Tuning a nanobody against a Streptomyces ATP-binding protein

The starting design is a 114-residue nanobody that sits against a largely helical face of its target, an ATP-binding protein from Streptomyces.

Target sequence: MTAGEARDTVRHLLDGHYAARGGPSGTEVADALLVTSELVTNANRHGGGLTAFSAHVVHGELMLQITDRSPLSPHVLEAERSTPGGFGWALASRLCRTLYVRPLPDGSGKTIVACLPL

Starting nanobody: QVQLQESGGGLVQAGGSLRLSCAASGSDFELLAMGWYRQAPGKQREFVAISYRRLTFYAGSVKGRFTISRDNAKNTVYLQMNSLEPEDTAVYYCNVLDLYGEYWGQGTQVTVSA

This is the structural model for those sequences.
């Protein structure tokens, strides 16, 4: 799945969410789409490839789960003078209400769990 | 299509300063993020700095020495680079994001001599 495909999935989901609610009151949709795009891009460019993606609206928040093939924390990958792609995690850290990394039990990768306000 | 015009690169001695600018044109949508990446010879392209709305983000290696700013009326982003070191030598790429896409400049060379 490309970052563009993930963004389209989230856009469709949020269109449904706001249809009965008259639209977002601020930057919620733009923030959600940008965070989605950047986290999926990080998974594909720095995480060894995206292996799973899910998006759900739970209790008025967007919950994203992004699984890749790297057990390394995004913070480690963004170390000083390190590899590119640090913007996505930094962005998510500033915009998400909840953000954490869940290593896969077998060590084959990680899932990033990100919750954004709607 | 979005077109990016980069300028401000060049040759400078260590300890010197340069200011990069990048003007975006042809976008049908609001530009959400504008910033800079760089690529030194033999290395991967790395994040330098980005401005997103009222937030700014810096790579650790440039924090305190580089300052990003933007003029939204002109769709232009600037990078003030102070206290330049030889390891700052790279091609600097403008990077711009709108809601639907990501755009890259052609790059401008910055060379810092000892």
């Amino acid at each position: 799945m490309t970052a563009g495909e993930a963004r389209d999935t989230v856009r469709h989901l949020l269109d449904g969410h706001y249809a009965a609610r008259g639209g977002p009151s601020g930057t919620e949709v733009a923030d959600a789409l940008l965070v989605t795009s950047e986290l999926v891009t990080n998974a594909n460019r720095h995480g060894g490839g995206l292996t799973a993606f899910s998006a759900h609206v739970v209790h008025g928040e967007l919950m994203l789960q992004i699984t890749d093939r790297s057990p390394l924390s995004p913070h480690v990958l963004e170390a000083e003078r390190s590899t590119p792609g640090g913007f996505g995690w930094a962005l998510a850290s500033r915009l998400c209400r909840t953000l954490y990394v869940r290593p896969l039990p077998d060590g084959s990768g990680k899932t990033i769990v990100a919750c954004l306000p709607l | 299509q979005v077109q990016l015009q980069e300028s401000g690169g060049g040759l400078v001695q260590a300890g010197g300063s340069l200011r990069l600018s990048c003007a975006a044109s042809g976008s049908d949508f609001e530009l959400l993020a504008m910033g800079w990446y760089r690529q030194a010879p033999g290395k991967q392209r790395e994040f330098v700095a980005i401005s997103y709305r009222r937030l700014t983000f810096y790579a650790g290696s440039v924090k305190g020495r580089f300052t990003i700013s933007r003029d939204n009326a002109k769709n232009t982003v600037y990078l003030q680079m102070n206290s330049l070191e030889p390891e700052d030598t790279a091609v600097y790429y403008c990077n711009v994001l709108d809601l639907y896409g990501e755009y890259w400049g052609q790059g401008t060379q910055v060379t810092v001599s000892a």

Numbering is sequential along each chain and follows no antibody scheme. All structures and binding effects here are computed, so experiments might show otherwise.

The binder's framework Phe47 and CDR2 residues Ile50 and Phe57 gather around target Phe87. Also in CDR2, Tyr52 and Arg53 engage target Asp31, while in CDR3, Leu99 and Tyr100 reach target Ala30, Leu33, Arg7 and Arg11. Each candidate mutates the running best, initially this design.

1. Q: Binder Arg53 touches target Thr27 and forms a salt bridge with Asp31, while binder Leu55 rests on target Arg94. Does Arg53Tyr with Leu55Asn hurt binding? A: Yes, predicted binding suffers. No reliable pose emerges, but losing a charge pair, a nonpolar contact or both could explain the drop.

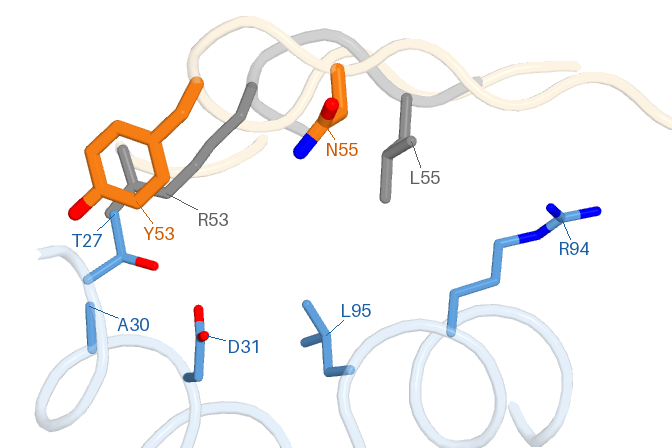
Arg53Tyr and Leu55Asn, with old side chains gray, new ones orange, and target Thr27, Asp31 and Arg94 blue. Throughout, dashed lines are the polar contacts of just the one model drawn; the text goes by what most predictions agree on, which may be fewer bonds.

2. Q: Binder Leu55 lies against target Arg94, and binder Gly101 grazes target Arg7. Which way does binding move with Leu55Val and Gly101Ile? A: Downward, by prediction. The placement is uncertain. Valine may be too short to replace leucine, or isoleucine may restrict a loop that needs glycine's flexibility.

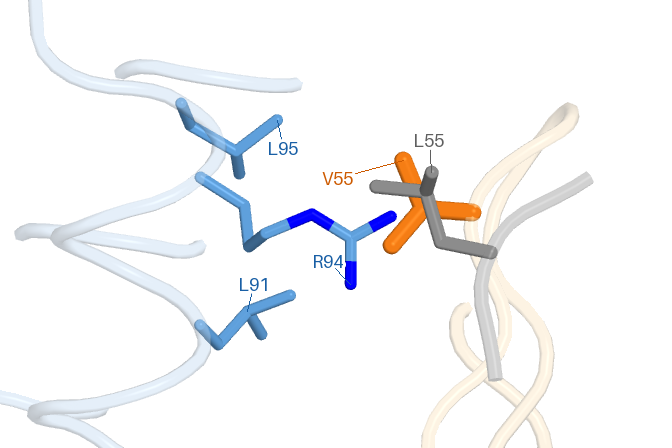
Leu55Val beside target Leu91, Arg94 and Leu95.

3. Q: How does Leu55Asn alone, changing that same contact with target Arg94, compare with the running best? A: It is predicted to bind more weakly, with no dependable pose. Leucine probably suits the hydrocarbon stretch of the arginine side chain better than a small polar amide does.

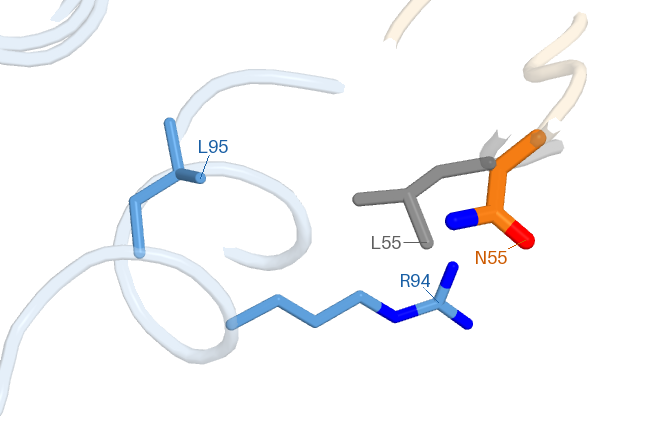
Leu55Asn beside target Arg94 and Leu95.

4. Q: Binder Leu97 brushes target Leu34, Glu38 and Phe87, and binder Glu102 sits near the like-charged target Glu38. Does Leu97Lys with Glu102Leu raise, lower or preserve binding? A: It lowers predicted binding. Both mutations look electrostatically sensible, so the old contacts do not explain this, and no trustworthy new pose is available.

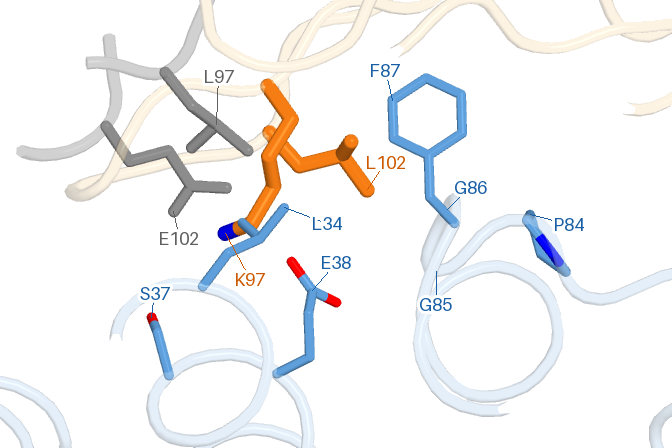
Leu97Lys and Glu102Leu near target Leu34, Glu38 and Phe87.

5. Q: Binder Tyr52 hydrogen-bonds to target Asp31 and meets Leu34, Leu91 and Leu95, while binder Leu55 touches target Arg94. Should Tyr52Phe with Leu55Gln keep, gain or lose binding? A: It is expected to lose binding. Its contacts are unresolved. Phenylalanine lacks the hydrogen-bonding hydroxyl and glutamine makes a nonpolar contact polar, so either could be responsible.

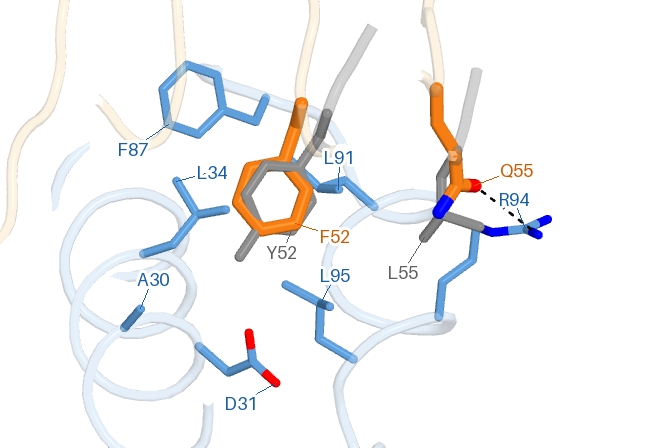
Tyr52Phe and Leu55Gln among target Asp31, Leu34, Leu91 and Arg94.

6. Q: Binder Tyr52 and Arg53 both hold target Asp31. Would Tyr52Ile with Arg53Gln hurt how the nanobody sticks? A: Yes, it is predicted to hurt. There is no convincing pose, plausibly because the aspartate loses its hydroxyl partner and its positive partner together.

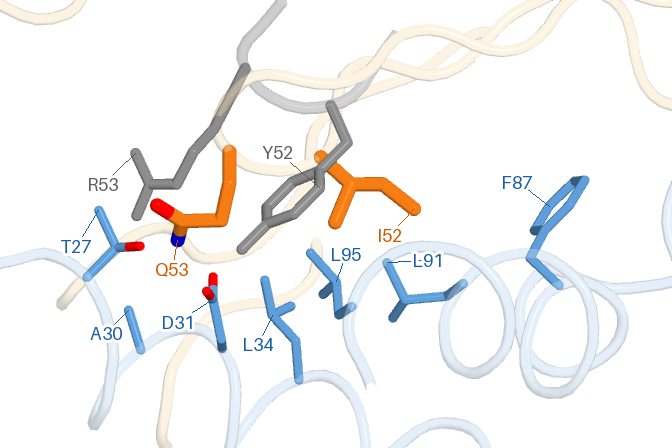
Tyr52Ile and Arg53Gln near target Thr27, Asp31 and Leu34.

7. Q: Binder Phe57 contacts target Phe87, Ala90, Leu91 and Arg94, and binder Leu99 contacts target Ala30 and Leu33. Does Phe57Leu with Leu99Gly harm binding? A: No, the prediction is essentially neutral, and the starting design stays. Leu57 keeps only target Ala90 and Leu91, and Gly99 skims target Arg7, Arg11 and Leu33. Gains elsewhere may compensate: binder Ala33 meets target Leu34, and binder Tyr52 hydrogen-bonds to the backbone of target Asp31.

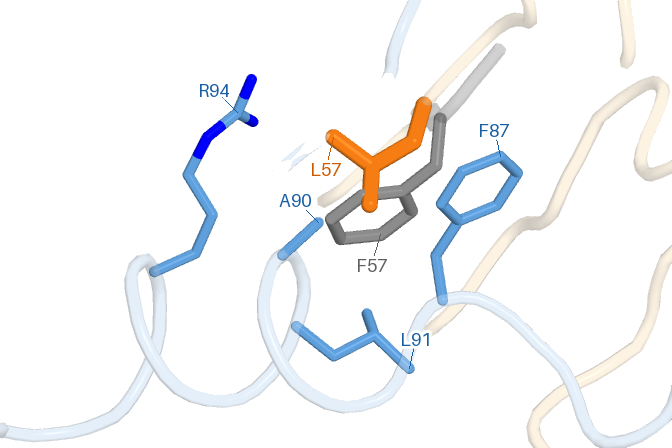
Phe57Leu with target Phe87, Ala90, Leu91 and Arg94.

8. Q: Binder Leu99 rests on target Ala30 and Leu33. In which direction, if any, does Leu99Tyr move binding? A: Upward: predicted binding improves, and this becomes the running best. Tyr99 lies against target Arg11, Val29 and Leu33 and hydrogen-bonds to Asp15, suggesting that a ring with a polar tip suits this mixed surface. The pose shifts, bringing binder Glu46 onto target Pro84 and binder Leu97 onto target Arg7. Binder Tyr52 leaves target Leu91 but gains a hydrogen bond to the Asp31 backbone.

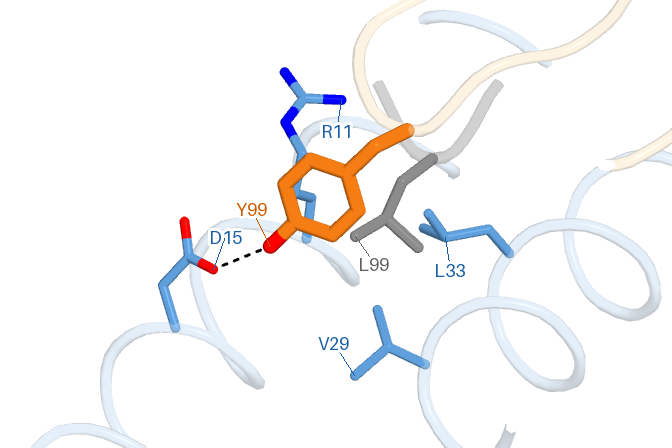
Leu99Tyr with target Arg11, Asp15, Val29 and Leu33, the old binder laid onto the new pose.

9. Q: Binder Glu102 now only grazes target Arg7. Does Glu102Thr raise, lower or preserve binding? A: It lowers computed binding and leaves the pose uncertain. So faint a contact does not explain the loss.

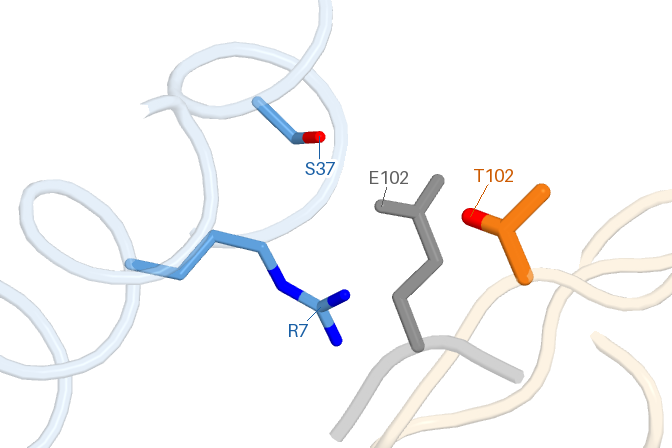
Glu102Thr near target Arg7 and Ser37.

10. Q: Binder Phe57 covers the patch around target Phe87, and binder Tyr99 bonds to target Asp15. Is Phe57Leu with Tyr99Met expected to keep, gain or lose binding? A: A loss is expected. No firm pose results. Methionine cannot reproduce the hydroxyl's hydrogen bond, which may leave nothing to offset the smaller side chain at 57.

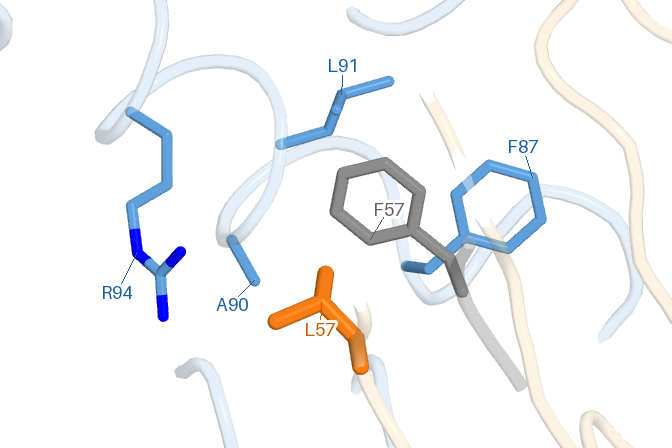
Phe57Leu beside target Phe87, Ala90, Leu91 and Arg94.

11. Q: Binder Phe57 sits on that same patch, and binder Gly101 hardly reaches target Arg7. Would Phe57Tyr with Gly101Lys hurt binding? A: Yes, it is predicted to hurt badly. Without a reliable pose the causes are conjecture: a hydroxyl may fit poorly on the largely nonpolar patch, and lysine may repel target Arg7.

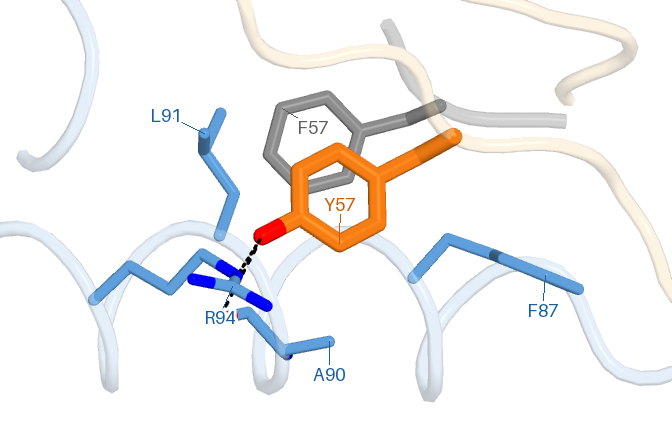
Phe57Tyr with target Phe87, Ala90, Leu91 and Arg94.

12. Q: Binder Arg53 now hydrogen-bonds to target Thr27 besides pairing with Asp31, and binder Tyr99 touches target Arg11, Asp15, Val29 and Leu33. Does Arg53Gly with Tyr99Leu damage binding? A: Yes, predicted binding suffers greatly, and no clear pose remains. Restoring leucine undoes an earlier gain, and removing the arginine side chain probably adds to the cost.

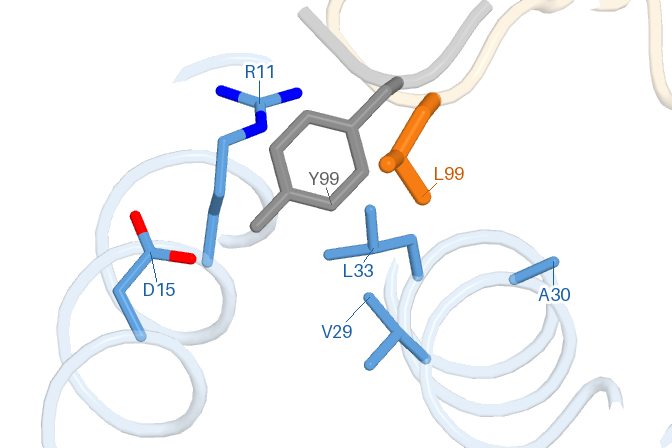
Tyr99Leu among target Arg11, Asp15, Val29 and Leu33.

13. Q: Binder Ala59 has no lasting target contact, while binder Tyr99 lies along target Arg11 and reaches Asp15. Which way does binding go with Ala59Ser and Tyr99Lys? A: Downward: modelled binding deteriorates. The new contacts are unknown. Lysine might pair with the aspartate, but it lacks the ring and brings positive charge near the arginine. An effect of the serine cannot be excluded.

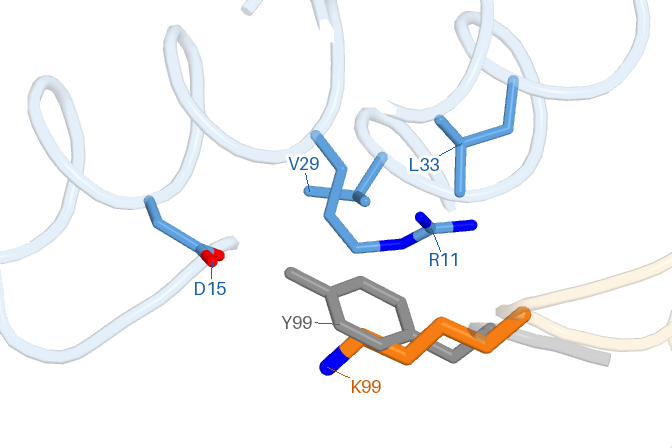
Tyr99Lys near target Arg11, Asp15, Val29 and Leu33.

14. Q: Binder Asp28, in CDR1, makes no steady target contact, and binder Leu97 touches target Arg7 and Leu34. How does Asp28Gly with Leu97Lys compare with the running best? A: It is predicted to bind more tightly, and both mutations carry forward. Lys97 keeps target Leu34 and forms a salt bridge with Glu38, while Gly28 stays out of contact. Binder Thr56 and Tyr99 gain backbone hydrogen bonds to target Arg94 and Arg7, respectively. Binder Tyr52 trades packing against target Asp31 for Leu95, and binder Tyr99 leaves target Val29 and Leu33. The salt bridge is a plausible cause, though not isolated. Candidate 4 also has Lys97, so its partner mutation or the surrounding design evidently matters.

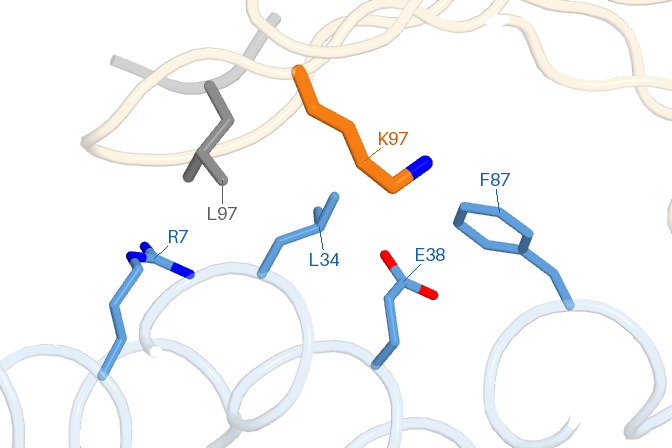
Leu97Lys with target Arg7, Leu34, Glu38 and Phe87.

15. Q: Binder Thr56 makes a backbone hydrogen bond to target Arg94, and binder Asp98 has no persistent target contact. Does Thr56Lys with Asp98Thr raise, lower or preserve binding? A: It raises predicted binding, and both mutations join the running best. Lys56 keeps the backbone bond, and Thr98 still has no steady partner. Binder Lys97 gains target Phe87, binder Tyr99 regains target Leu33, and binder Tyr52 loses target Leu95. The mutated residues' own contacts do not explain the gain, which may reflect loop shape or overall charge.

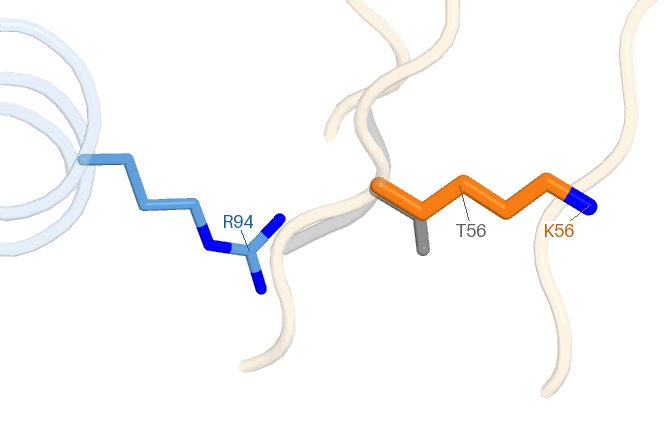
Thr56Lys beside target Arg94.

16. Q: Binder Phe57 still contacts target Phe87, Ala90, Leu91 and Arg94. Should Phe57Tyr alone keep, gain or lose binding? A: It is expected to lose a great deal. Tyr57 gives up target Arg94, binder Lys97 loses packing against target Glu38 and Phe87, and binder Tyr99 exchanges target Ala30 for Val29. The added hydroxyl seems hard to accommodate, unsettling contacts well beyond its own site.

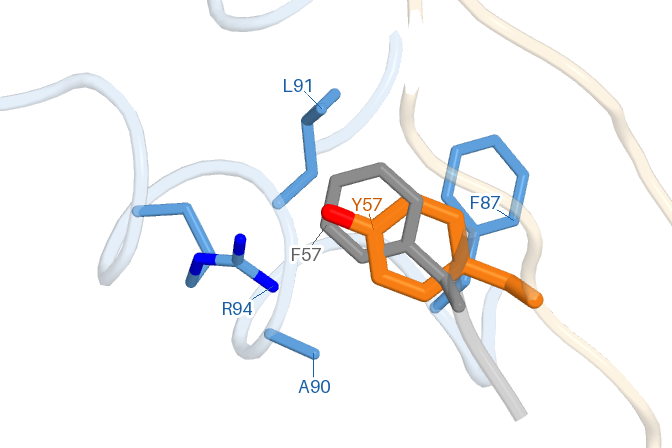
Phe57Tyr beside target Phe87, Ala90, Leu91 and Arg94.

17. Q: Binder Ile50 and Phe57 both press on target Phe87. Would Ile50Leu with Phe57Arg hurt binding? A: Yes, a large loss is predicted, with no credible pose. Arginine probably puts charge on a nonpolar patch next to target Arg94, although leucine's different branching may contribute.

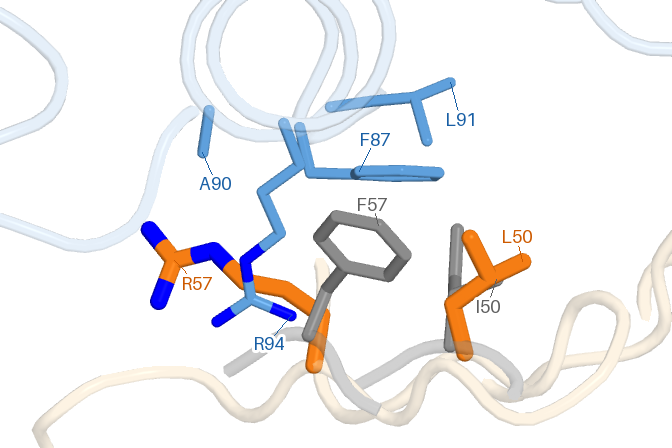
Ile50Leu and Phe57Arg with target Phe87, Ala90, Leu91 and Arg94.

18. Q: Binder Ile50 touches target Phe87, and binder Gly101 skims target Arg7. Does Ile50Thr with Gly101Phe hurt binding? A: Yes, predicted binding suffers greatly. Thr50 still meets target Phe87, but binder Lys97 no longer does, and Phe101 finds no steady partner. A more polar residue at 50, a bulky one at 101, or both may be to blame.

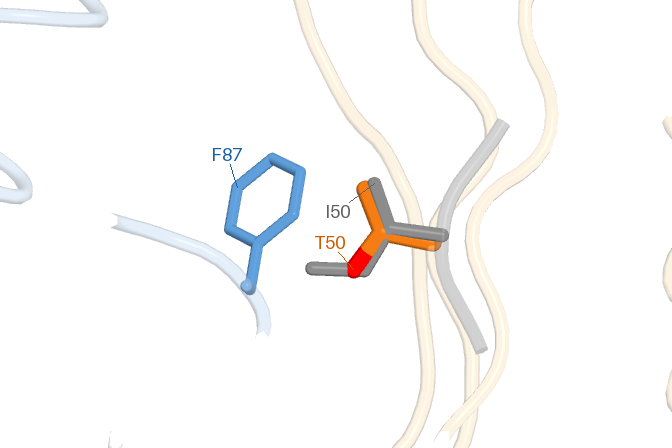
Ile50Thr beside target Phe87.

The overall best is candidate 15, carrying Asp28Gly, Thr56Lys, Leu97Lys, Asp98Thr and Leu99Tyr. Its predicted binding is far better than the starting design's, with moderate confidence in the modelled interface.

Final nanobody: QVQLQESGGGLVQAGGSLRLSCAASGSGFELLAMGWYRQAPGKQREFVAISYRRLKFYAGSVKGRFTISRDNAKNTVYLQMNSLEPEDTAVYYCNVKTYYGEYWGQGTQVTVSA

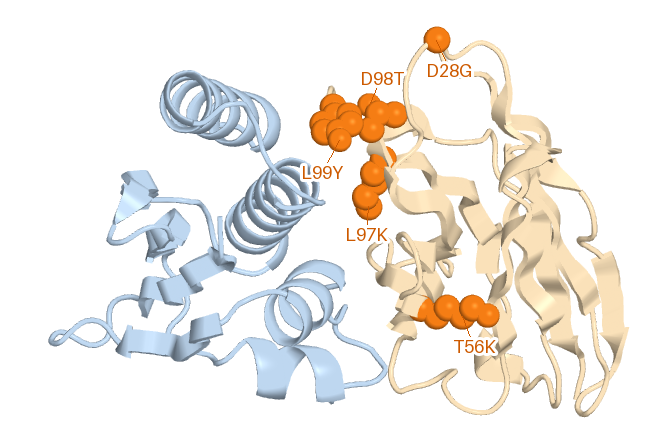
The whole final complex, with the target pale blue, the binder pale orange and side chains that differ from the start as orange spheres.

The predictions favor a binder that covers target Phe87 and its neighbors with nonpolar side chains, here Phe47, Ile50 and Phe57. At binder position 57, even tyrosine is very costly, and leucine breaks even only alongside Leu99Gly. Binder position 55 prefers leucine to asparagine. Near target Asp31 and Thr27, the predictions support keeping binder Tyr52 and Arg53, though neither is tested alone.

In CDR3, they favor tyrosine at 99, which finishes against target Ala30 and Leu33 with backbone hydrogen bonds to Arg7 and Arg11. Lysine at 97, pairing with target Glu38, appears useful in this setting, though its benefit is seen only together with Asp28Gly. Thr56Lys and Asp98Thr are likewise favored as a pair. The predictions discourage polar or charged replacements at binder positions 50 and 57, and suggest caution at Gly101 and Glu102: despite their sparse contacts, every candidate that changes either is expected to bind less well.